Interviewer: The target is a bacterial Immunity protein 40 domain-containing protein: MKSLLSYLDFPLEDGKPLSEINPGSDDIALTIKDVLHVLNILNKNQVAILGGEIFSEKENGKLVYAYQFWGDGQEFHCLDWYCDKTDYETQEDYVKRSYDIAKDSIKIANDVAKRLGKRCYVAIYI

The starting binder is a nanobody: EVQLVESGGGVVQPGRSLRLSCAASGFVSIRRRTHWVRQAPGKGLEWIGNILFSGITNYNPSLKSLVTISRDDSTNTLYLQMNSLRAEDTAIYYCARREKEISVGFSIGTLDSWGKGTLVTVSS

In silico complex, binder last:
């Protein structure tokens, strides 16, 4: 199974490794710019996006899950997505839909982060 | 149809530990964000915690020291480890998810895919 890193020929210094909060993880939380670039690469390779999660950064630079940091009350502000293949779609249709859902969710997260003045990072899962 | 099945409940003495399981069936991946929730007799639903697609866990602050959530992707199973059990931990324990593909908010009321639950009774 190919990892996300196998599709990248690009430095990862702009992202934050999820091992910071999940020891043993090979995943990375990417900036908005980088994740949109990665989505284009994955789309060209017909790789479906299974889901994604939104992270932020505390003032001390530490990675934190966004809903825990961006919430302001008794409720969680969950900014994540998933996209499971249905029985009725072709693989090509599924890949396209998974990309559209990922872009929509990332746009929402970016808009929320801008309103809050917070940093926004995105992990995508393949 | 029901795609999550809890197990491992039963009668247990105070002070003991218990591990509950939540098996995802068929084509449903356990990697999707999944929550543990409990309901004590005559009480409302209480969120215990969740595990994210990434494997990161989050906990209700009041329960954080007592519980651990883990996942085994190879068996498509989620676990809830509970330690130092007390009578007040008597409840039906559920694993639950949302069906909506994109989420911009979460409350316990947005979870709409539930297992049948497993009963834990802490009694001497």
């Amino acid at each position: 199974m190919k990892s996300l890193l196998s599709y990248l020929d690009f430095p990862l210094e702009d992202g934050k490794p999820l091992s910071e909060i999940n020891p043993g993880s090979d995943d990375i939380a990417l900036t908005i710019k980088d994740v949109l670039h990665v989505l284009n690469i994955l789309n060209k390779n017909q790789v479906a996006i299974l889901g994604g999660e939104i992270f932020s950064e505390k003032e001390n630079g530490k990675l934190v899950y966004a809903y825990q940091f961006w919430g302001d009350g008794q409720e969680f502000h969950c900014l994540d997505w998933y996209c499971d293949k249905t029985d009725y779609e072709t693989q090509e249709d599924y890949v396209k839909r998974s990309y559209d859902i990922a872009k929509d969710s990332i746009k929402i997260a970016n808009d929320v982060a801008k309103r809050l003045g917070k940093r926004c990072y995105v992990a995508i899962y393949i | 149809e029901v795609q999550l099945v809890e197990s491992g409940g039963g009668v247990v003495q105070p002070g003991r530990s218990l591990r509950l399981s939540c098996a995802a069936s068929g084509f449903v991946s356990i990697r999707r964000r999944t929550h543990w929730v409990r309901q004590a007799p005559g009480k409302g639903l209480e969120w215990i915690g969740n595990i994210l697609f990434s494997g990161i866990t989050n906990y209700n602050p009041s329960l954080k020291s007592l519980v651990t959530i883990s996942r085994d992707d190879s068996t498509n199973t989620l676990y809830l480890q509970m330690n130092s059990l007390r009578a007040e931990d008597t409840a039906i324990y559920y694993c639950a998810r949302r069906e909506k593909e994109i989420s911009v908010g979460f409350s316990i009321g947005t979870l709409d895919s539930w297992g049948k639950g497993t009963l834990v009774t802490v009694s001497s």

Designer: All structures and mutation effects here are computed predictions, not measurements.

Interviewer: Which way does affinity move with proline in place of Glu101 and isoleucine in place of Val104, in the binder's CDR3, numbering sequentially?

Designer: Glu101 pairs backbones with target Tyr82, lies against Ile101 and salt-bridges Arg97; Val104 contacts target Leu79 and Ile108. Predicted affinity drops sharply. No reliable pose emerges, but proline lacks a backbone NH and may disrupt the pairing.

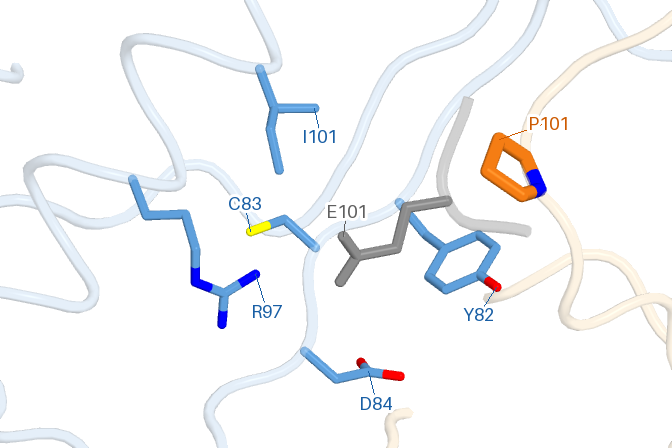
Proline in place of Glu101 near target Tyr82 and Arg97, with the old side chain gray, the new orange and target residues blue. The close-ups each come from a single predicted structure, whose polar contacts are dashed; the text follows the consensus of the predictions, so the two can differ.

Interviewer: Does arginine in place of Phe27, in CDR1, make a better binder?

Designer: Phe27 has no consistent target contact. The variant is predicted to be on par with the start, which stays. Arginine salt-bridges target Asp87, in a loop where water may weaken the attraction.

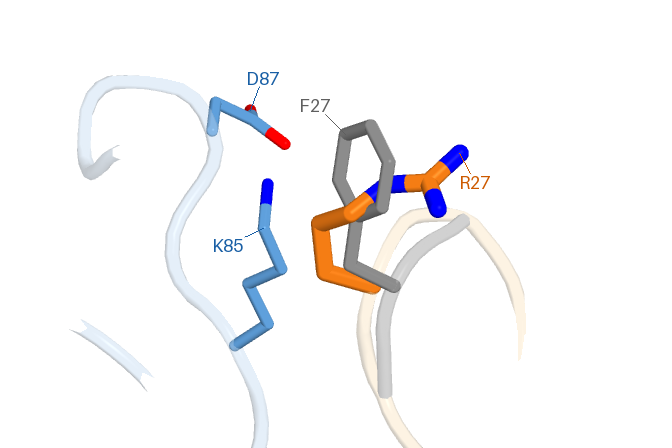
Arginine in place of Phe27 near target Lys85 and Asp87, with the old binder overlaid on the new pose.

Interviewer: Would threonine in place of Val28 and tyrosine in place of Gly105 outcompete the start?

Designer: Val28, in CDR1, has no lasting contact; Gly105, in CDR3, pairs backbones with target Cys78. The variant is predicted to win, becoming the best design so far. Threonine hydrogen-bonds to target Asp84, tyrosine grazes target Glu75, Phe76 and Cys78, and binder Ile102 reaches target Asp104. Either mutation could be responsible.

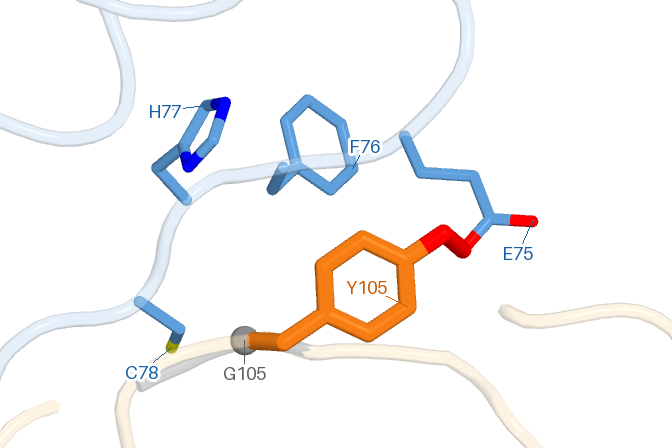
Tyrosine in place of Gly105, beside target Glu75 through Cys78.

Interviewer: How does affinity shift with isoleucine in place of Val104 and glutamine in place of Tyr105?

Designer: Val104 now bonds to target Cys78's backbone and touches Leu79, while Tyr105 only skims the target. Predicted affinity is about unchanged, so neither is kept. Isoleucine meets target Leu79 and Ile108, probably filling valine's hydrophobic role, and glutamine makes only glancing contacts.

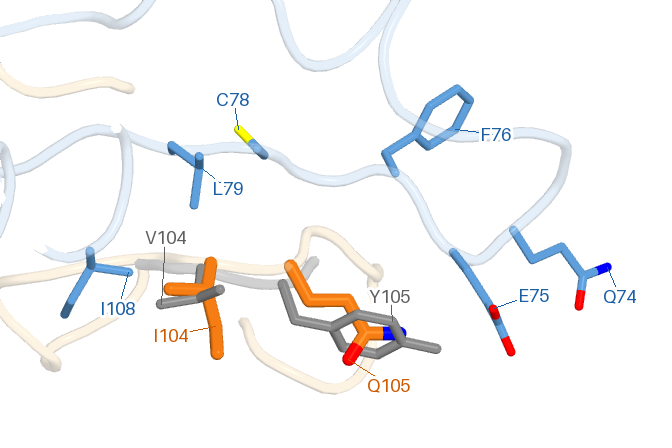
Isoleucine in place of Val104 and glutamine in place of Tyr105, near target Gln74, Cys78, Leu79 and Ile108.

Interviewer: Is the binder better with arginine in place of Phe27 and methionine in place of Phe53?

Designer: Phe27 now brushes the target's Asp87 loop; Phe53, in CDR2, rests on target Leu50, Glu53 and Tyr125. Predicted binding improves, and both carry forward. Arginine salt-bridges target Asp87, though near positive Lys85. Methionine fits against target Leu50, Gly51 and Tyr125. Arginine alone changed little earlier, so flexible methionine settling onto these strands is the likelier cause.

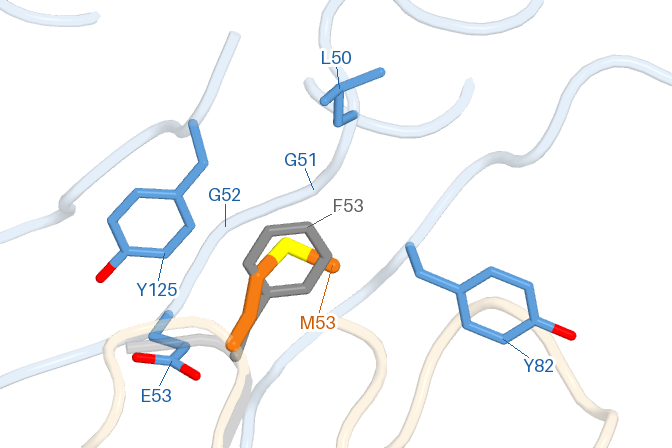
Methionine in place of Phe53, near target Leu50, Gly51 and Tyr125.

Interviewer: Would arginine in place of Met53 and glycine in place of Glu101 outcompete that design?

Designer: Met53 covers the target's Leu50 patch, and Glu101 holds target Tyr82 and Arg97. This variant is predicted to lose badly. The pose shifts, arginine keeps only target Tyr125, and glycine loses both the backbone pairing and the salt bridge. Both changes could hurt.

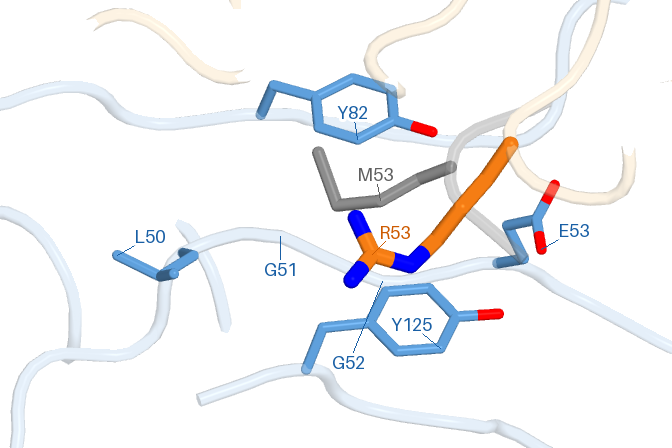
Arginine in place of Met53, near target Leu50, Glu53 and Tyr125.

Interviewer: Where does affinity go with phenylalanine in place of Met53 and glycine in place of Glu101?

Designer: The same contacts are at stake, and predicted affinity falls steeply. Phenylalanine touches only target Tyr125, and glycine has no stable contact. Earlier designs tolerated Phe53, so losing Glu101 probably does most of the damage.

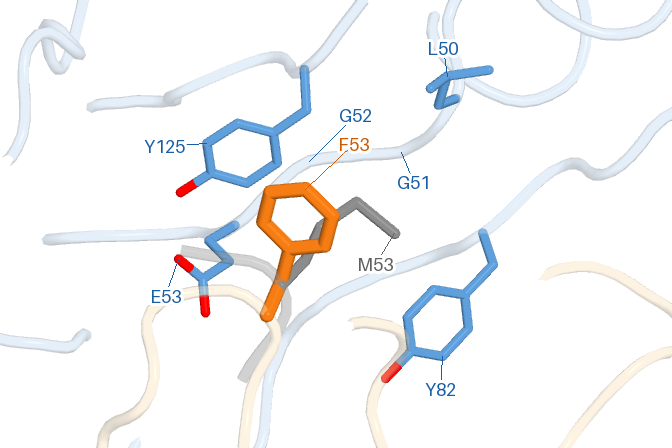
Phenylalanine in place of Met53, near target Leu50 and Tyr125.

Interviewer: Do histidine in place of Met53 and valine in place of Glu101 improve the binder?

Designer: Again, the old residues engage the target's Leu50 patch, Tyr82 and Arg97. It is predicted to be a far poorer binder. There is no dependable pose to interpret, though valine cannot supply glutamate's charge.

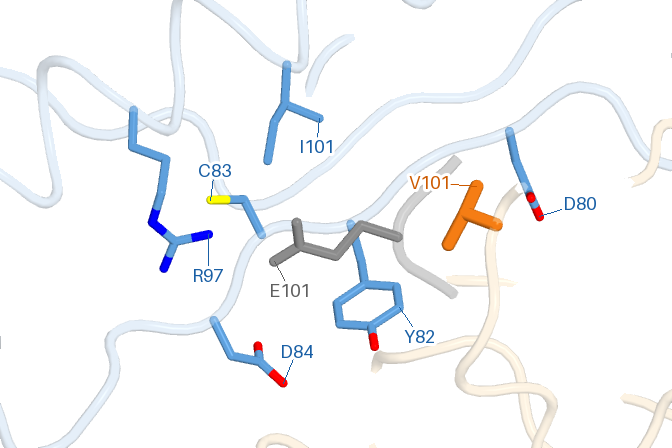
Valine in place of Glu101, overlaid on the earlier design's pose near target Tyr82 and Arg97.

Interviewer: Would leucine in place of Arg33 and asparagine in place of Lys100 beat the best design so far?

Designer: Arg33, in CDR1, touches target Cys78 and salt-bridges Asp80; Lys100, in CDR3, grazes target Tyr82. The designs look evenly matched in the predictions, so neither mutation stays. Leucine only brushes target Asp80, and asparagine Tyr82, suggesting that this salt bridge is dispensable.

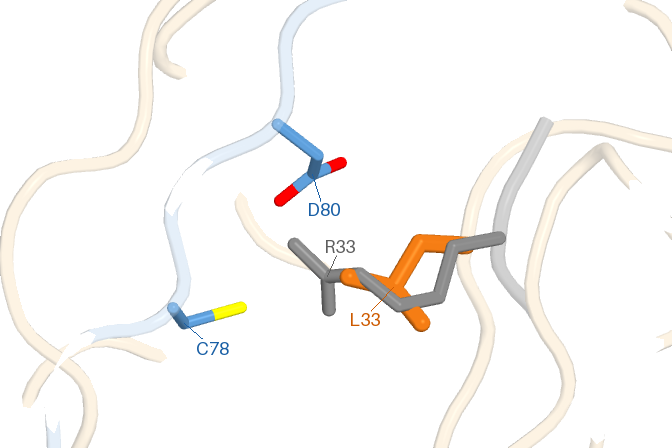
Leucine in place of Arg33, near target Cys78 and Asp80.

Interviewer: Which way do glutamine in place of Ile56 and leucine in place of Tyr105 push affinity?

Designer: Ile56, in CDR2, nestles against target Ile21, Asn22 and Phe55. Tyr105 here hydrogen-bonds to target Glu75, touches His77 and pairs backbones with Cys78. Predicted affinity goes far down. Glutamine contacts target Tyr65 instead, and leucine keeps only light contacts. Lost hydrophobic packing and lost hydrogen bonds may both matter.

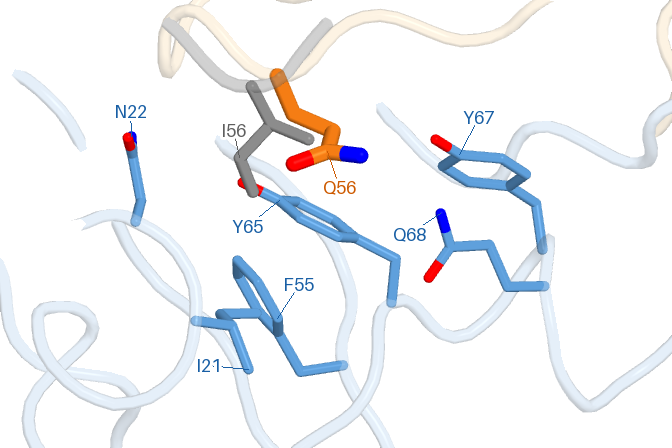
Glutamine in place of Ile56, near target Ile21, Phe55 and Tyr65.

Interviewer: Is a version with glutamate in place of Arg33 and glycine in place of Val104 better?

Designer: Arg33 pairs with target Asp80; Val104 contacts target Cys78, Leu79 and Ile108. It is predicted to be poorer. Glutamate puts negative charge beside target Asp80, and glycine merely skims target Phe76. Repulsion, lost packing or both could explain it.

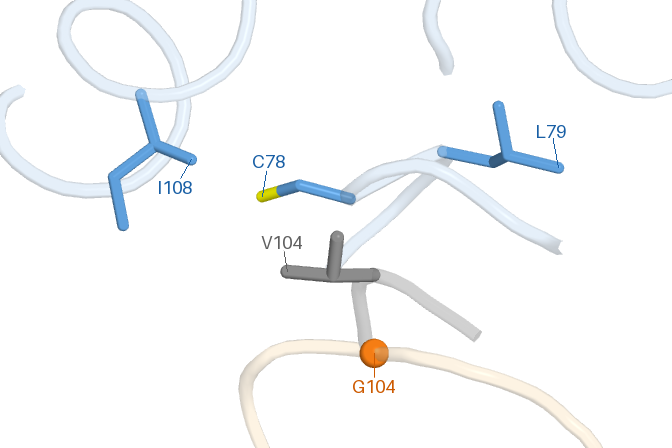
Glycine in place of Val104, near target Cys78, Leu79 and Ile108.

Interviewer: Would methionine in place of Arg98 outcompete the best design so far?

Designer: Arg98, in CDR3, only grazes target Tyr82. The variant is predicted to win and carries forward. Methionine's contact is equally faint. Binder Tyr105 gains contact with target Gln74, while backbone bonds to target Phe76 and Cys78 disappear. These contacts don't explain the gain.

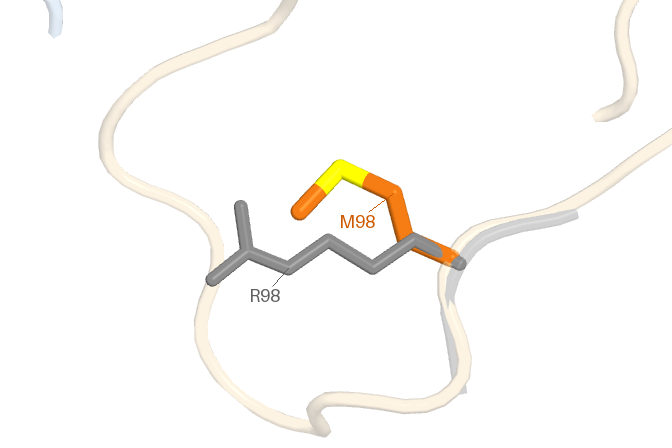
Methionine in place of Arg98, with no target residue close enough to draw.

Interviewer: What happens to affinity with glutamate in place of Ser103 and leucine in place of Phe106?

Designer: In CDR3, Ser103 pairs backbones with target Leu79 and Asp80, and Phe106 leans on target Tyr67. Predicted affinity drops greatly. Glutamate retains only the bond to target Asp80, and leucine scarcely reaches Tyr67. Neighboring negative charges or lost aromatic packing may be responsible.

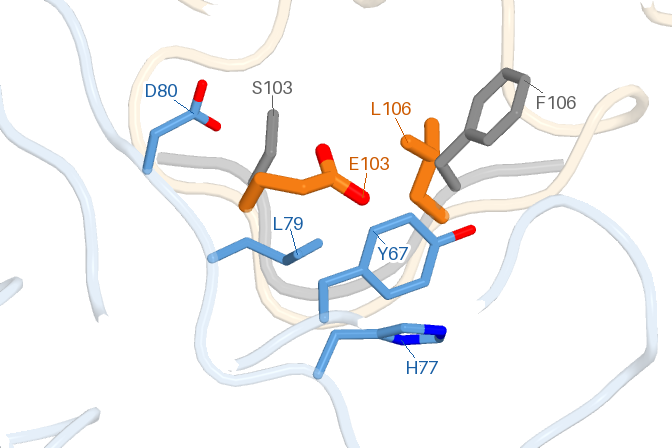
Glutamate in place of Ser103 and leucine in place of Phe106, near target Tyr67, Leu79 and Asp80.

Interviewer: Do lysine in place of Arg31 and serine in place of Gly55 give a better binder?

Designer: Arg31, in CDR1, brushes target Tyr125 and Ile126; Gly55, in CDR2, lightly touches target Asn22. Predicted binding is weaker. Lysine has no consistent contact, and serine still grazes target Asn22. Such faint contacts leave the decline unexplained.

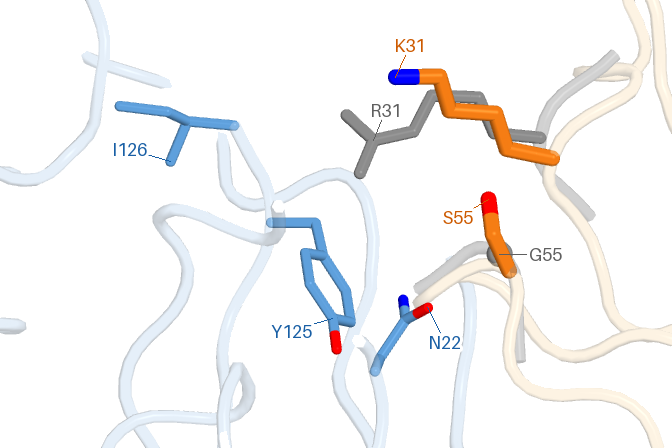
Lysine in place of Arg31 and serine in place of Gly55, with target Asn22, Tyr125 and Ile126.

Interviewer: Would lysine in place of Arg33 and tryptophan in place of Glu101 compete better for the target?

Designer: The old residues salt-bridge target Asp80 and Arg97, respectively. The variant is predicted to lose heavily. Lysine preserves its bridge, but tryptophan lies on target Asp80 and Trp81, leaving Tyr82 and Arg97, and binder Ile102 and Ser103 lose contacts. The bulky tryptophan is the likelier cause.

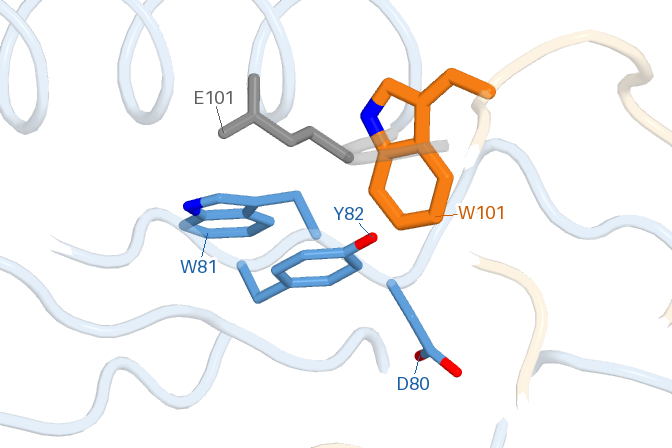
Tryptophan in place of Glu101 near target Asp80, Trp81 and Tyr82, with the old binder overlaid on the new pose.

Interviewer: Which design ranks highest across the trials?

Designer: The one carrying Arg27, Thr28, Met53, Met98 and Tyr105, predicted to bind far better than the start, with a confidently modelled interface: EVQLVESGGGVVQPGRSLRLSCAASGRTSIRRRTHWVRQAPGKGLEWIGNILMSGITNYNPSLKSLVTISRDDSTNTLYLQMNSLRAEDTAIYYCARMEKEISVYFSIGTLDSWGKGTLVTVSS

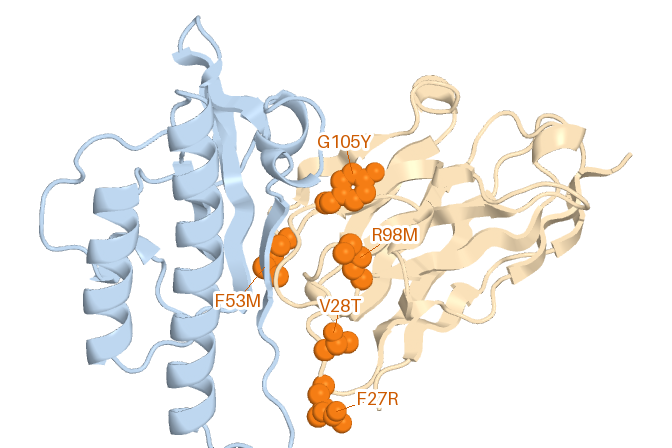
The final complex, with the target pale blue, the binder pale orange and side chains that differ from the start as orange spheres.

Interviewer: What does this target want from a binder?

Designer: The predictions favor a CDR3 that pairs backbones with the target strand from Leu79 to Tyr82, with binder Glu101 reaching target Arg97 and Ile102 against the adjoining helix. Every variant replacing Glu101 fares far worse, though each carries a second mutation.

On the binder, they also favor flexible, hydrophobic methionine at 53, a hydrophobic residue at 56, a small one at 103, valine or isoleucine at 104 and an aromatic at 106, all inferred from paired mutations. Only methionine at 98 shows a gain on its own.

Binder Arg27, Arg32 and Arg33 meet target Asp87, Asp84 and Asp80, although the bridges from 27 and 33 seem to add little. The predictions argue against putting acidic residues beside target Asp80, stripping hydrophobic contacts or disturbing the pairing along that strand.